Engineer: The target is a phosphate ABC transporter substrate-binding protein from Haliea sp., or possibly one domain of it.

Target sequence: MSRRWPRVFGFCLLACLLAVPSAPTPGLAEELVVVVHPDTTFDHLSRADLINIFMGRYQQFPDGQPAFPLDLADSSESFYRKLVDKTPAELRSYWARLVFSGRACPPRRLPAARQLIDVVANNPGAVGYLDRSQVDERVKIVHLLGD

Starting binder, a 73-residue minibinder: SEGEDKARQEHLLAIFDKIAPAKLDEKAAKNGLSPEEREKLAKEMKANLKVLLKEFPDFNEEKVEAFIKWYLQ

A model of the two together, with the target as the first chain:
């Protein structure tokens, strides 16, 4: 009378080590691009054009068509640091003065890249930014924000 | 008069100090802000409000409430 019963529950403990989720790491070298509706007549916007539009100085593209800037929540800090070298606190101070003097409205803030692409693809005057890896064929790239 | 404008500014800052803590606590809970981040945000808000009160003499209690709501949206 010999008992030779292997215990197979030991294999379940090894599987726990393989279940450690890989944490999404925010990219330190974020490559931001500016996107517009594909039917726009222009293929490029300069840095000065972007400053004028995103900081509320102008409500039009250089061709005279209405521009509706959009902010992307998780990329906005990097975008404005690259565009105008301003912190979120400095931007809040800037916009507080314009909003409470009635001079301008800040860009509409969107929570995710997919929603930004949907708004840009369906609205000819919309202009937004996102990481280049998130761009799809429904929008047109008009500026590359690099370091 | 400058004395009346300073009294107005001090009154409106007192209203901010009364109302803003509850709204800041709500924002901190929603966004997972640390106590240090909450304090930094509170100081930033108050500094910006001081600038607005000095620049806009017609800034009143309703605009203080609107400022808090807008700032913390």
């Amino acid at each position: 009378m010999s008992r030779r019963w292997p215990r197979v529950f030991g294999f379940c403990l090894l599987a726990c080590l393989l279940a450690v989720p890989s944490a999404p790491t925010p990219g330190l070298a974020e490559e931001l691009v500016v996107v517009v509706h594909p039917d726009t007549t222009f293929d490029h916007l300069s840095r000065a054009d972007l400053i004028n539009i995103f900081m509320g100085r102008y409500q039009q593209f250089p061709d005279g068509q209405p521009a509706f800037p959009l902010d992307l929540a998780d990329s906005s800090e990097s975008f404005y640091r690259k565009l105008v070298d301003k912190t979120p606190a400095e931007l809040r101070s800037y916009w507080a003065r314009l909003v409470f003097s009635g001079r301008a409205c800040p860009p509409r803030r969107l929570p995710a890249a997919r929603q930004l692409i949907d708004v840009v693809a369906n609205n000819p005057g919309a202009v937004g930014y996102l990481d280049r890896s998130q761009v799809d064929e429904r929008v047109k790239i008009v500026h590359l924000l690099g370091d | 008069s400058e004395g009346e404008d300073k009294a107005r500014q001090e009154h409106l800052l007192a209203i901010f100090d009364k109302i803003a803590p509850a709204k800041l606590d709500e924002k901190a809970a929603k966004n997972g802000l640390s106590p240090e981040e909450r304090e930094k945000l509170a100081k930033e808000m108050k500094a910006n409000l001081k600038v607005l009160l000095k620049e806009f003499p017609d800034f009143n209690e309703e605009k203080v409430e609107a400022f808090i709501k807008w700032y913390l949206q």

Which site are we looking at?

Analyst: A helical stretch of the target from A89 to S101, plus P106 in a loop. Every structure and outcome here is computed, with nothing measured. The starting design, our first baseline, has no reliable docking position.

Engineer: What does E44Q do, in the binder's second helix?

Analyst: With no settled pose, E44 has no known partner. The predicted effect is negative. The mutant also lacks a pose, so contacts cannot explain why.

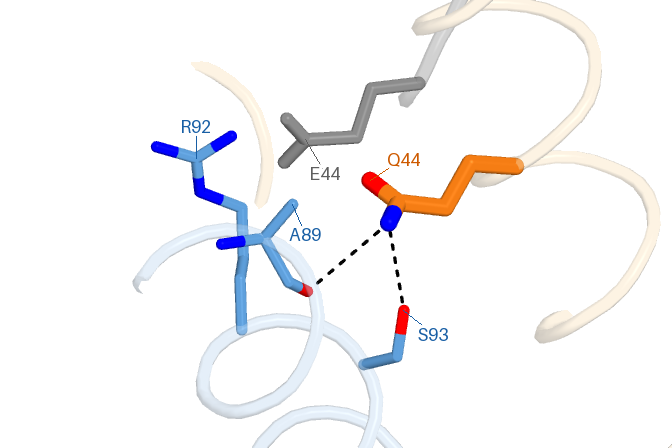
E44Q near target A89, R92 and S93, with the old side chain gray, the new one orange and target residues blue. The close-ups each come from a single predicted structure, whose polar contacts are dashed; the discussion ignores those that don't recur across predictions.

Engineer: And V51T, in the same helix?

Analyst: V51 has no assignable contacts either. The predicted effect is neutral, and the binder's placement stays uncertain.

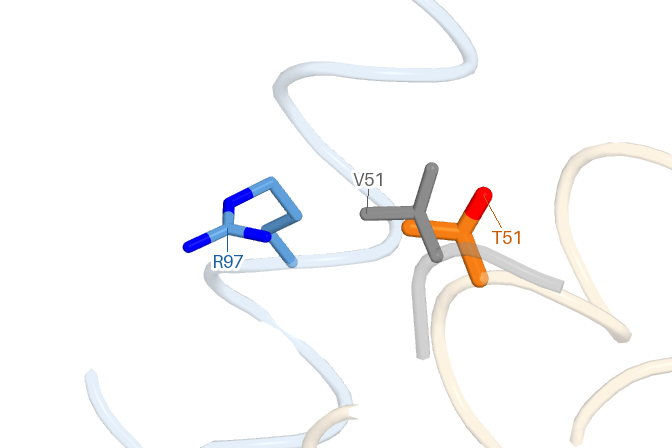
V51T with target R97.

Engineer: What about F16Y+N48D+E65K, one change in each helix?

Analyst: None of the old residues has a defined contact. The predicted effect is positive, making this the baseline. A pose emerges in which binder D48 hydrogen-bonds to target S93 and rests against it, while Y16 and K65 make no consistent target contact. Carboxylates accept hydrogen bonds well, but credit belongs to the three changes together.

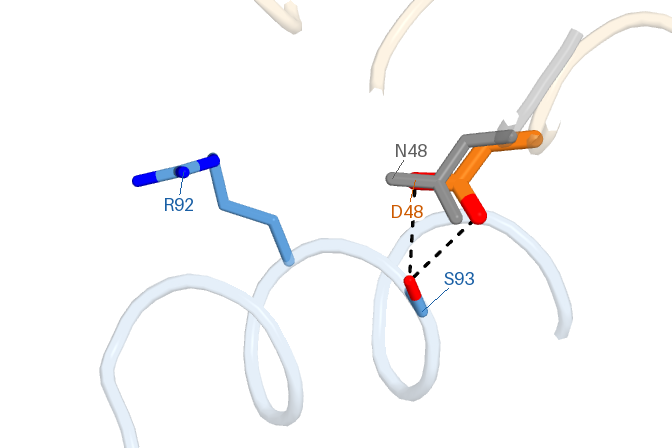
N48D with target R92 and S93.

Engineer: How does L41E+E55L+A66T fare?

Analyst: Binder L41 grazes target R92, E55 forms a salt bridge with R97, and A66 sits against F100. The predicted effect is strongly negative, and the pose is lost. Removing the salt bridge could contribute, though no change is isolated.

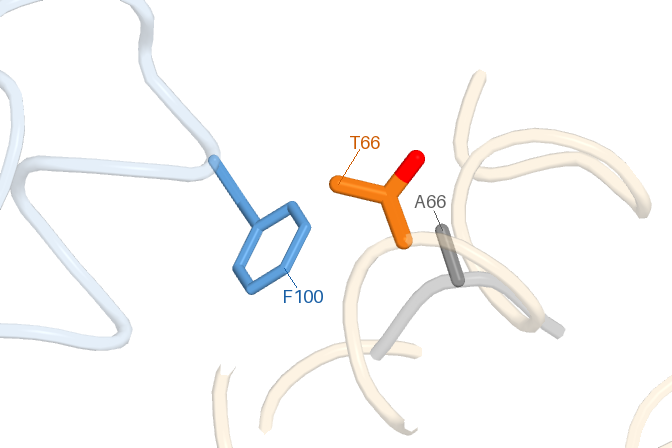
A66T with target F100.

Engineer: And V51I+F59Y+F67A?

Analyst: V51 brushes target R97, while F59, in a binder loop, and F67, in the third helix, both lean on target F100. Here the predicted effect is negative by a wide margin, with no dependable pose. Disturbed aromatic packing around F100 is a plausible cause.

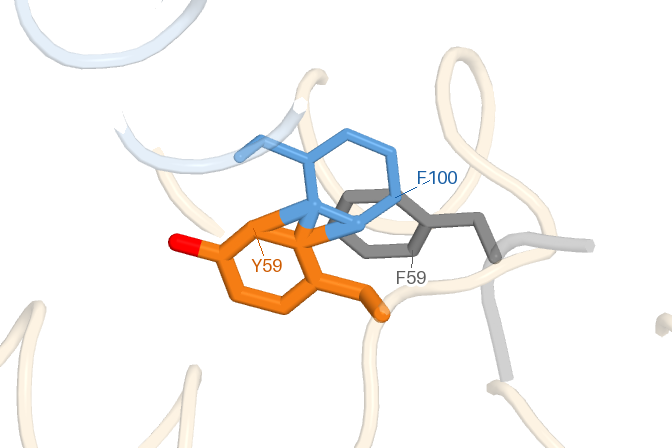
F59Y with target F100.

Engineer: What happens with E44K?

Analyst: Binder E44 now forms a salt bridge with target R92. Reversing its charge has a negative predicted effect, and docking becomes uncertain. Lysine probably repels the arginine; the earlier result with neutral glutamine also fits a preference for an acid.

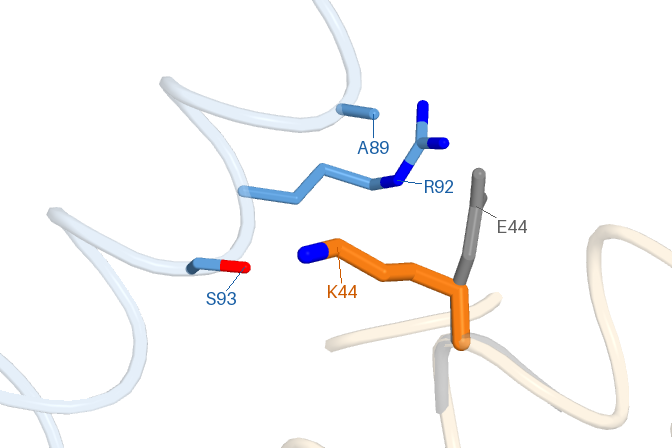
E44K laid onto the earlier design's pose, with target A89, R92 and S93.

Engineer: What about L41N alone?

Analyst: L41 only skims target R92, in the second helix. The predicted effect is negative, with no clear pose. That faint contact explains little, though asparagine generally supports helices less well than leucine.

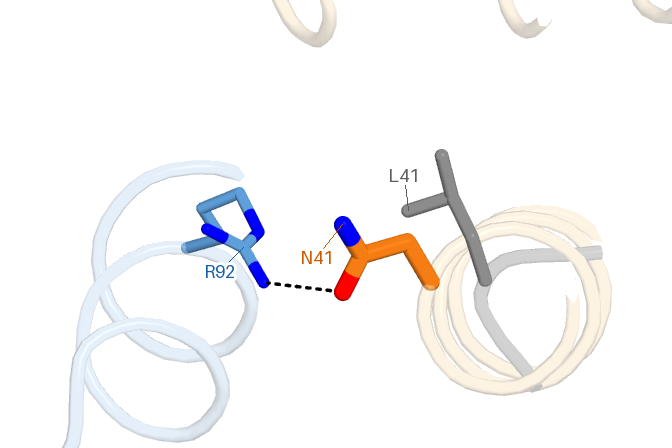
L41N with target R92.

Engineer: And D48Q?

Analyst: Binder D48 is the hydrogen-bond partner of target S93. The predicted effect comes out negative, and the pose dissolves. Glutamine can hydrogen-bond too, but is longer and uncharged, so aspartate's reach or charge may matter.

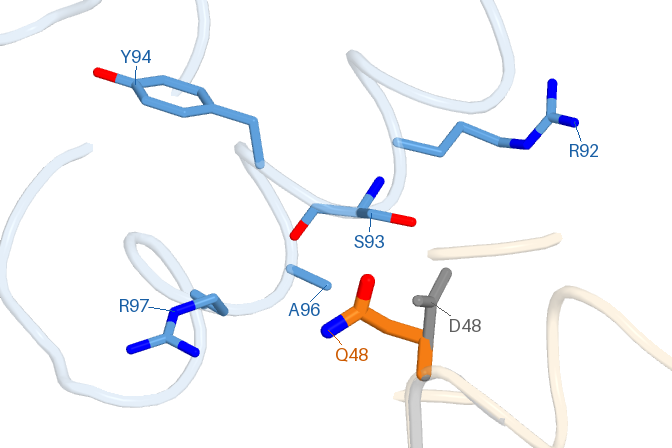
D48Q laid onto the earlier design's pose, with target S93 and neighbors including R92 and R97.

Engineer: How does L52E do?

Analyst: L52, in the binder's second helix, nestles against target A96, R97 and F100. The predicted effect is sharply negative, leaving no reliable placement. Even with an arginine nearby, burying a charge against alanine and phenylalanine is probably costly.

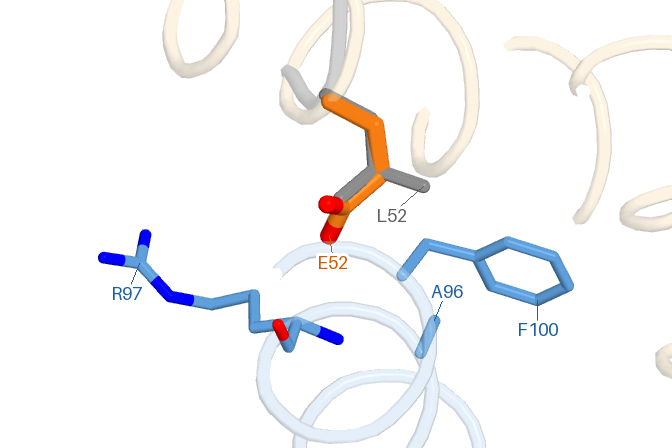
L52E laid onto the earlier design's pose, with target A96, R97 and F100.

Engineer: And A66E, in the third helix?

Analyst: A66 lies against target F100. The predicted effect is positive, so E66 joins the baseline. It still contacts F100; perhaps its longer carbon stem covers more of the ring while the charged tip stays in water.

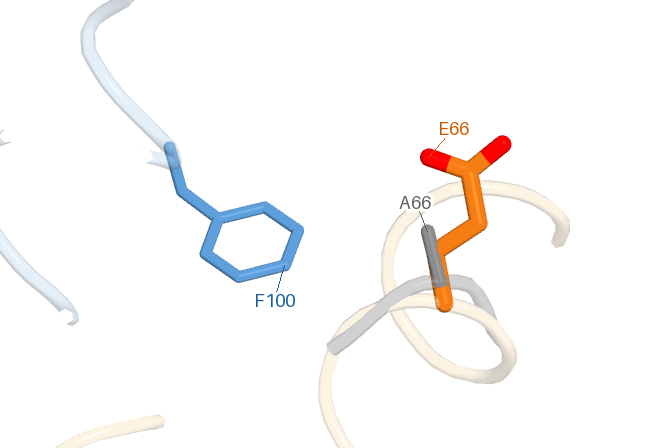
A66E with target F100.

Engineer: What does L52V do?

Analyst: In this baseline, binder L52 rests on target F100. The change has a large negative predicted effect, and no firm pose remains. Valine is nonpolar but shorter and less suited to helices, so hydrophobicity alone appears insufficient.

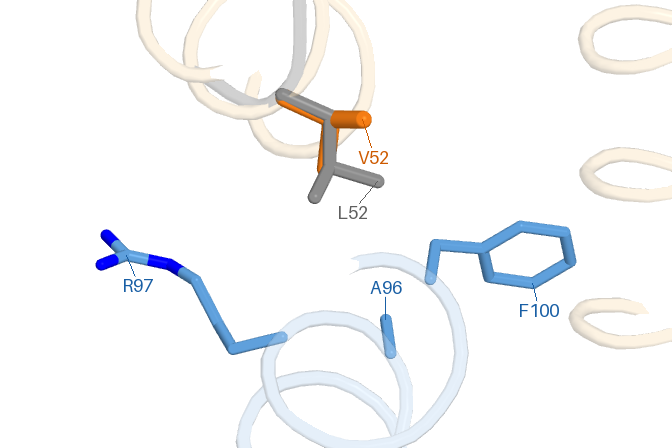
L52V laid onto the earlier design's pose, with target A96, R97 and F100.

Engineer: What about E55F?

Analyst: E55, in the second helix, now makes only glancing contact with target R97. The predicted effect is strongly negative, and the binder loses its placement. So light a contact hardly accounts for that, though an acid may suit the arginine's surroundings better than a bulky ring.

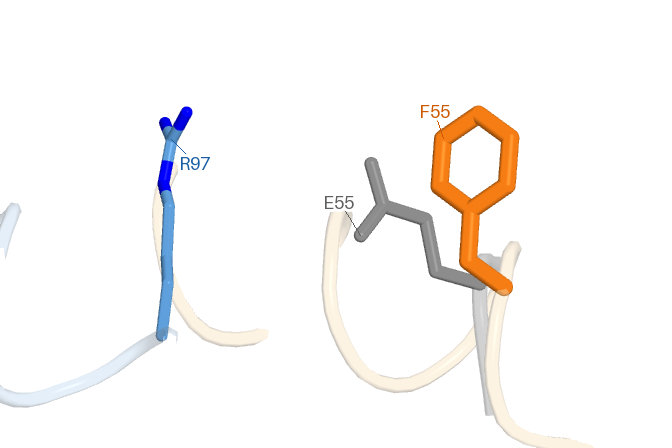
E55F with target R97.

Engineer: And F59D+F67M+Y71F?

Analyst: Binder F59 and F67 press on target F100, and Y71, in the third helix, lies against R92. Together the changes give a heavily negative predicted effect and no trustworthy pose. Losing both rings beside F100 may be responsible, but the missing tyrosine hydroxyl cannot be excluded.

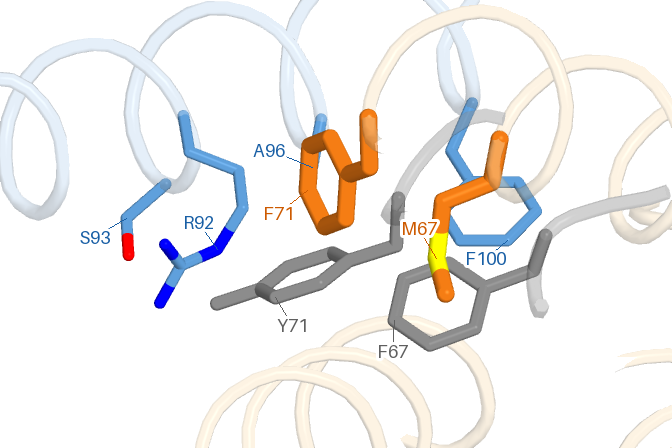
Y71F and F67M with target R92, S93, A96 and F100.

Engineer: How about L52V+E55D+W70V?

Analyst: L52 meets target F100, E55 grazes R97, and W70, in the third helix, spreads across W95, A96, V99 and F100. The predicted effect is very negative, and docking is unresolved. Valine is unlikely to cover tryptophan's nonpolar patch, but L52V is already damaging alone, so W70's share is unknown.

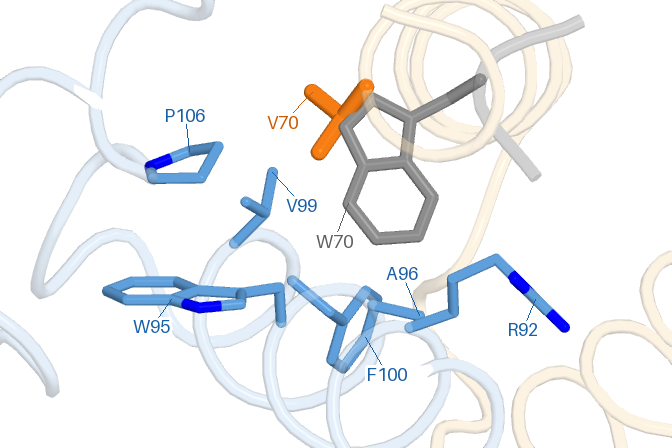
W70V with target residues including W95, A96, V99 and F100.

Engineer: And E66Y?

Analyst: Binder E66 sits against target F100. The predicted effect is negative, although Y66 keeps that contact. A rigid ring may fit here less comfortably than a flexible chain.

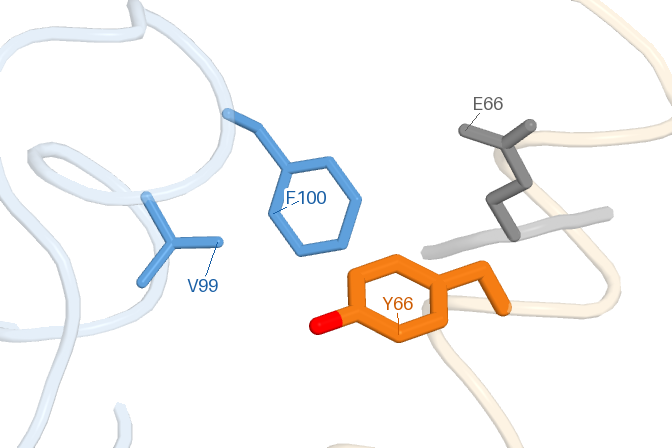
E66Y with target V99 and F100.

Engineer: What does F56I do?

Analyst: F56, in the binder loop after the second helix, rests against target S101. The predicted effect is strongly positive, and this mutant becomes the baseline. I56 touches F100 as well as S101, suggesting that a compact, branched side chain fits closer to the target's ring.

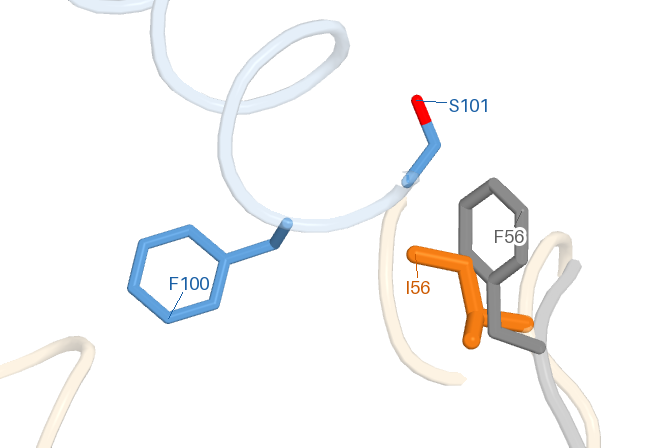
F56I with target F100 and S101.

Engineer: What about F59Y+F67V+Y71E?

Analyst: Binder F59 and F67 flank target F100, and Y71 leans on R92. The predicted effect is markedly negative, with no settled pose. Any attraction between glutamate and R92 apparently fails to offset the altered aromatic packing, though the changes cannot be separated.

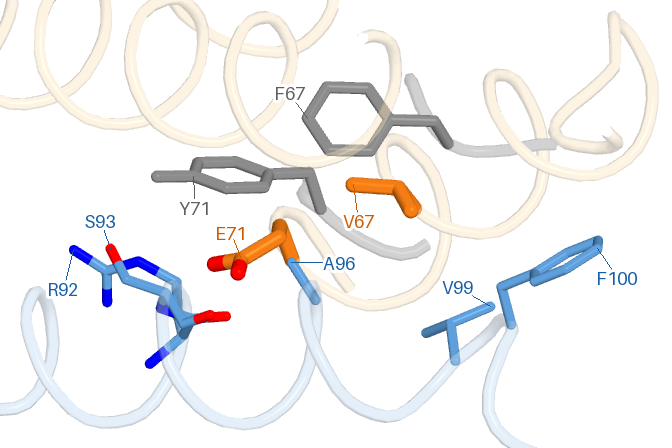
Y71E and F67V with target residues including R92 and F100.

Engineer: And E66K?

Analyst: E66 still contacts target F100. The predicted effect is essentially neutral, so the baseline keeps glutamate. K66 makes the same contact, which suggests that a long, flexible stem matters more than the sign of its charge.

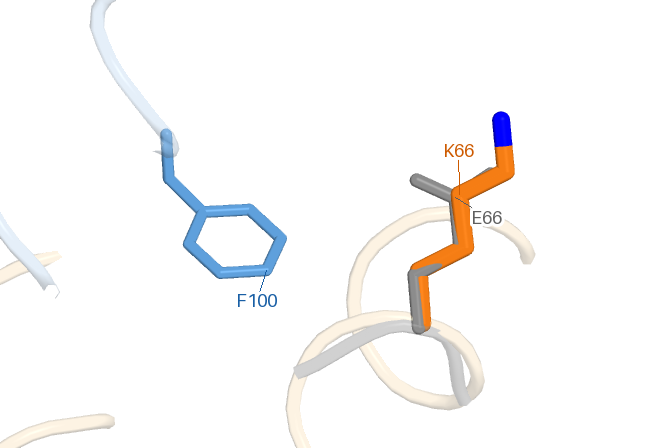
E66K with target F100.

Engineer: How does F67K fare?

Analyst: Binder F67 lies against target F100. The predicted effect is strongly negative, and the pose is gone. This single change suggests that position 67 needs a large nonpolar side chain, whether for the interface or for the binder's own core.

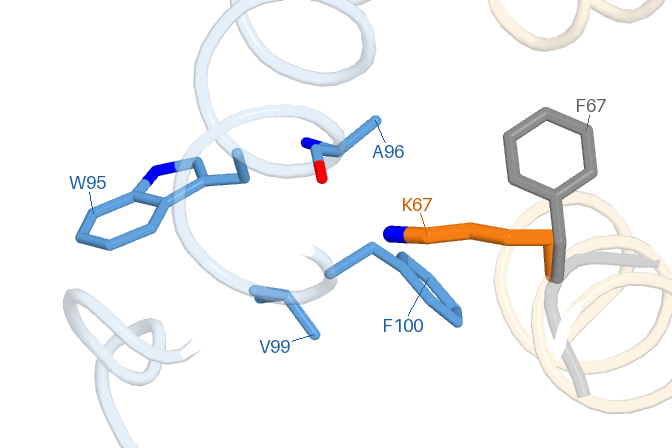
F67K laid onto the earlier design's pose, with target W95, A96, V99 and F100.

Engineer: Which design is best overall?

Analyst: The one carrying F16Y+N48D+F56I+E65K+A66E. Its predicted binding is far better than the start's, and its modelled interface is confident.

Final sequence: SEGEDKARQEHLLAIYDKIAPAKLDEKAAKNGLSPEEREKLAKEMKADLKVLLKEIPDFNEEKVKEFIKWYLQ

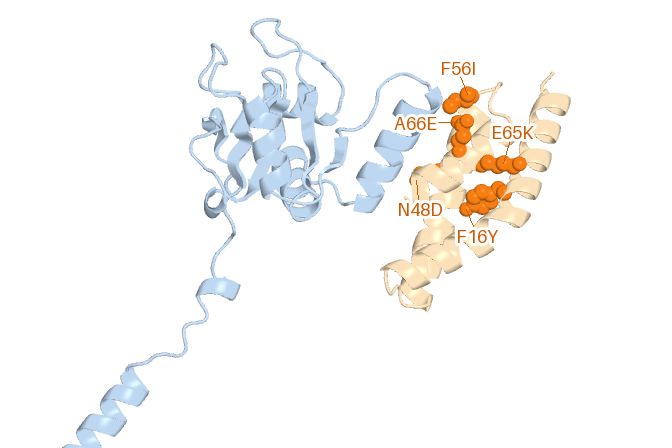
The whole final complex, with the target pale blue, the binder pale orange and side chains that differ from the start as orange spheres.

Engineer: So what does this target want from a binder?

Analyst: The predictions favor a close nonpolar fit around target F100, supplied by binder L52, I56, F59, F67 and W70. L52 also reaches A96 and R97, I56 reaches S101, and W70 covers W95, A96 and V99. Shape counts: leucine is preferred to valine at 52, and isoleucine to phenylalanine at 56. Position 66 takes a long, flexible side chain of either charge.

Along the polar side, they favor binder E44 paired with target R92, D48 hydrogen-bonded to S93, and Y71 against R92. The support for F59, W70 and Y71 is less direct, since they change only in combinations.

They disfavor glutamate at 52, lysine at 67, losing the acid at 44 or 48, and aromatic rings at 55 or 66. Even the lightly touching L41 is better kept than changed to asparagine.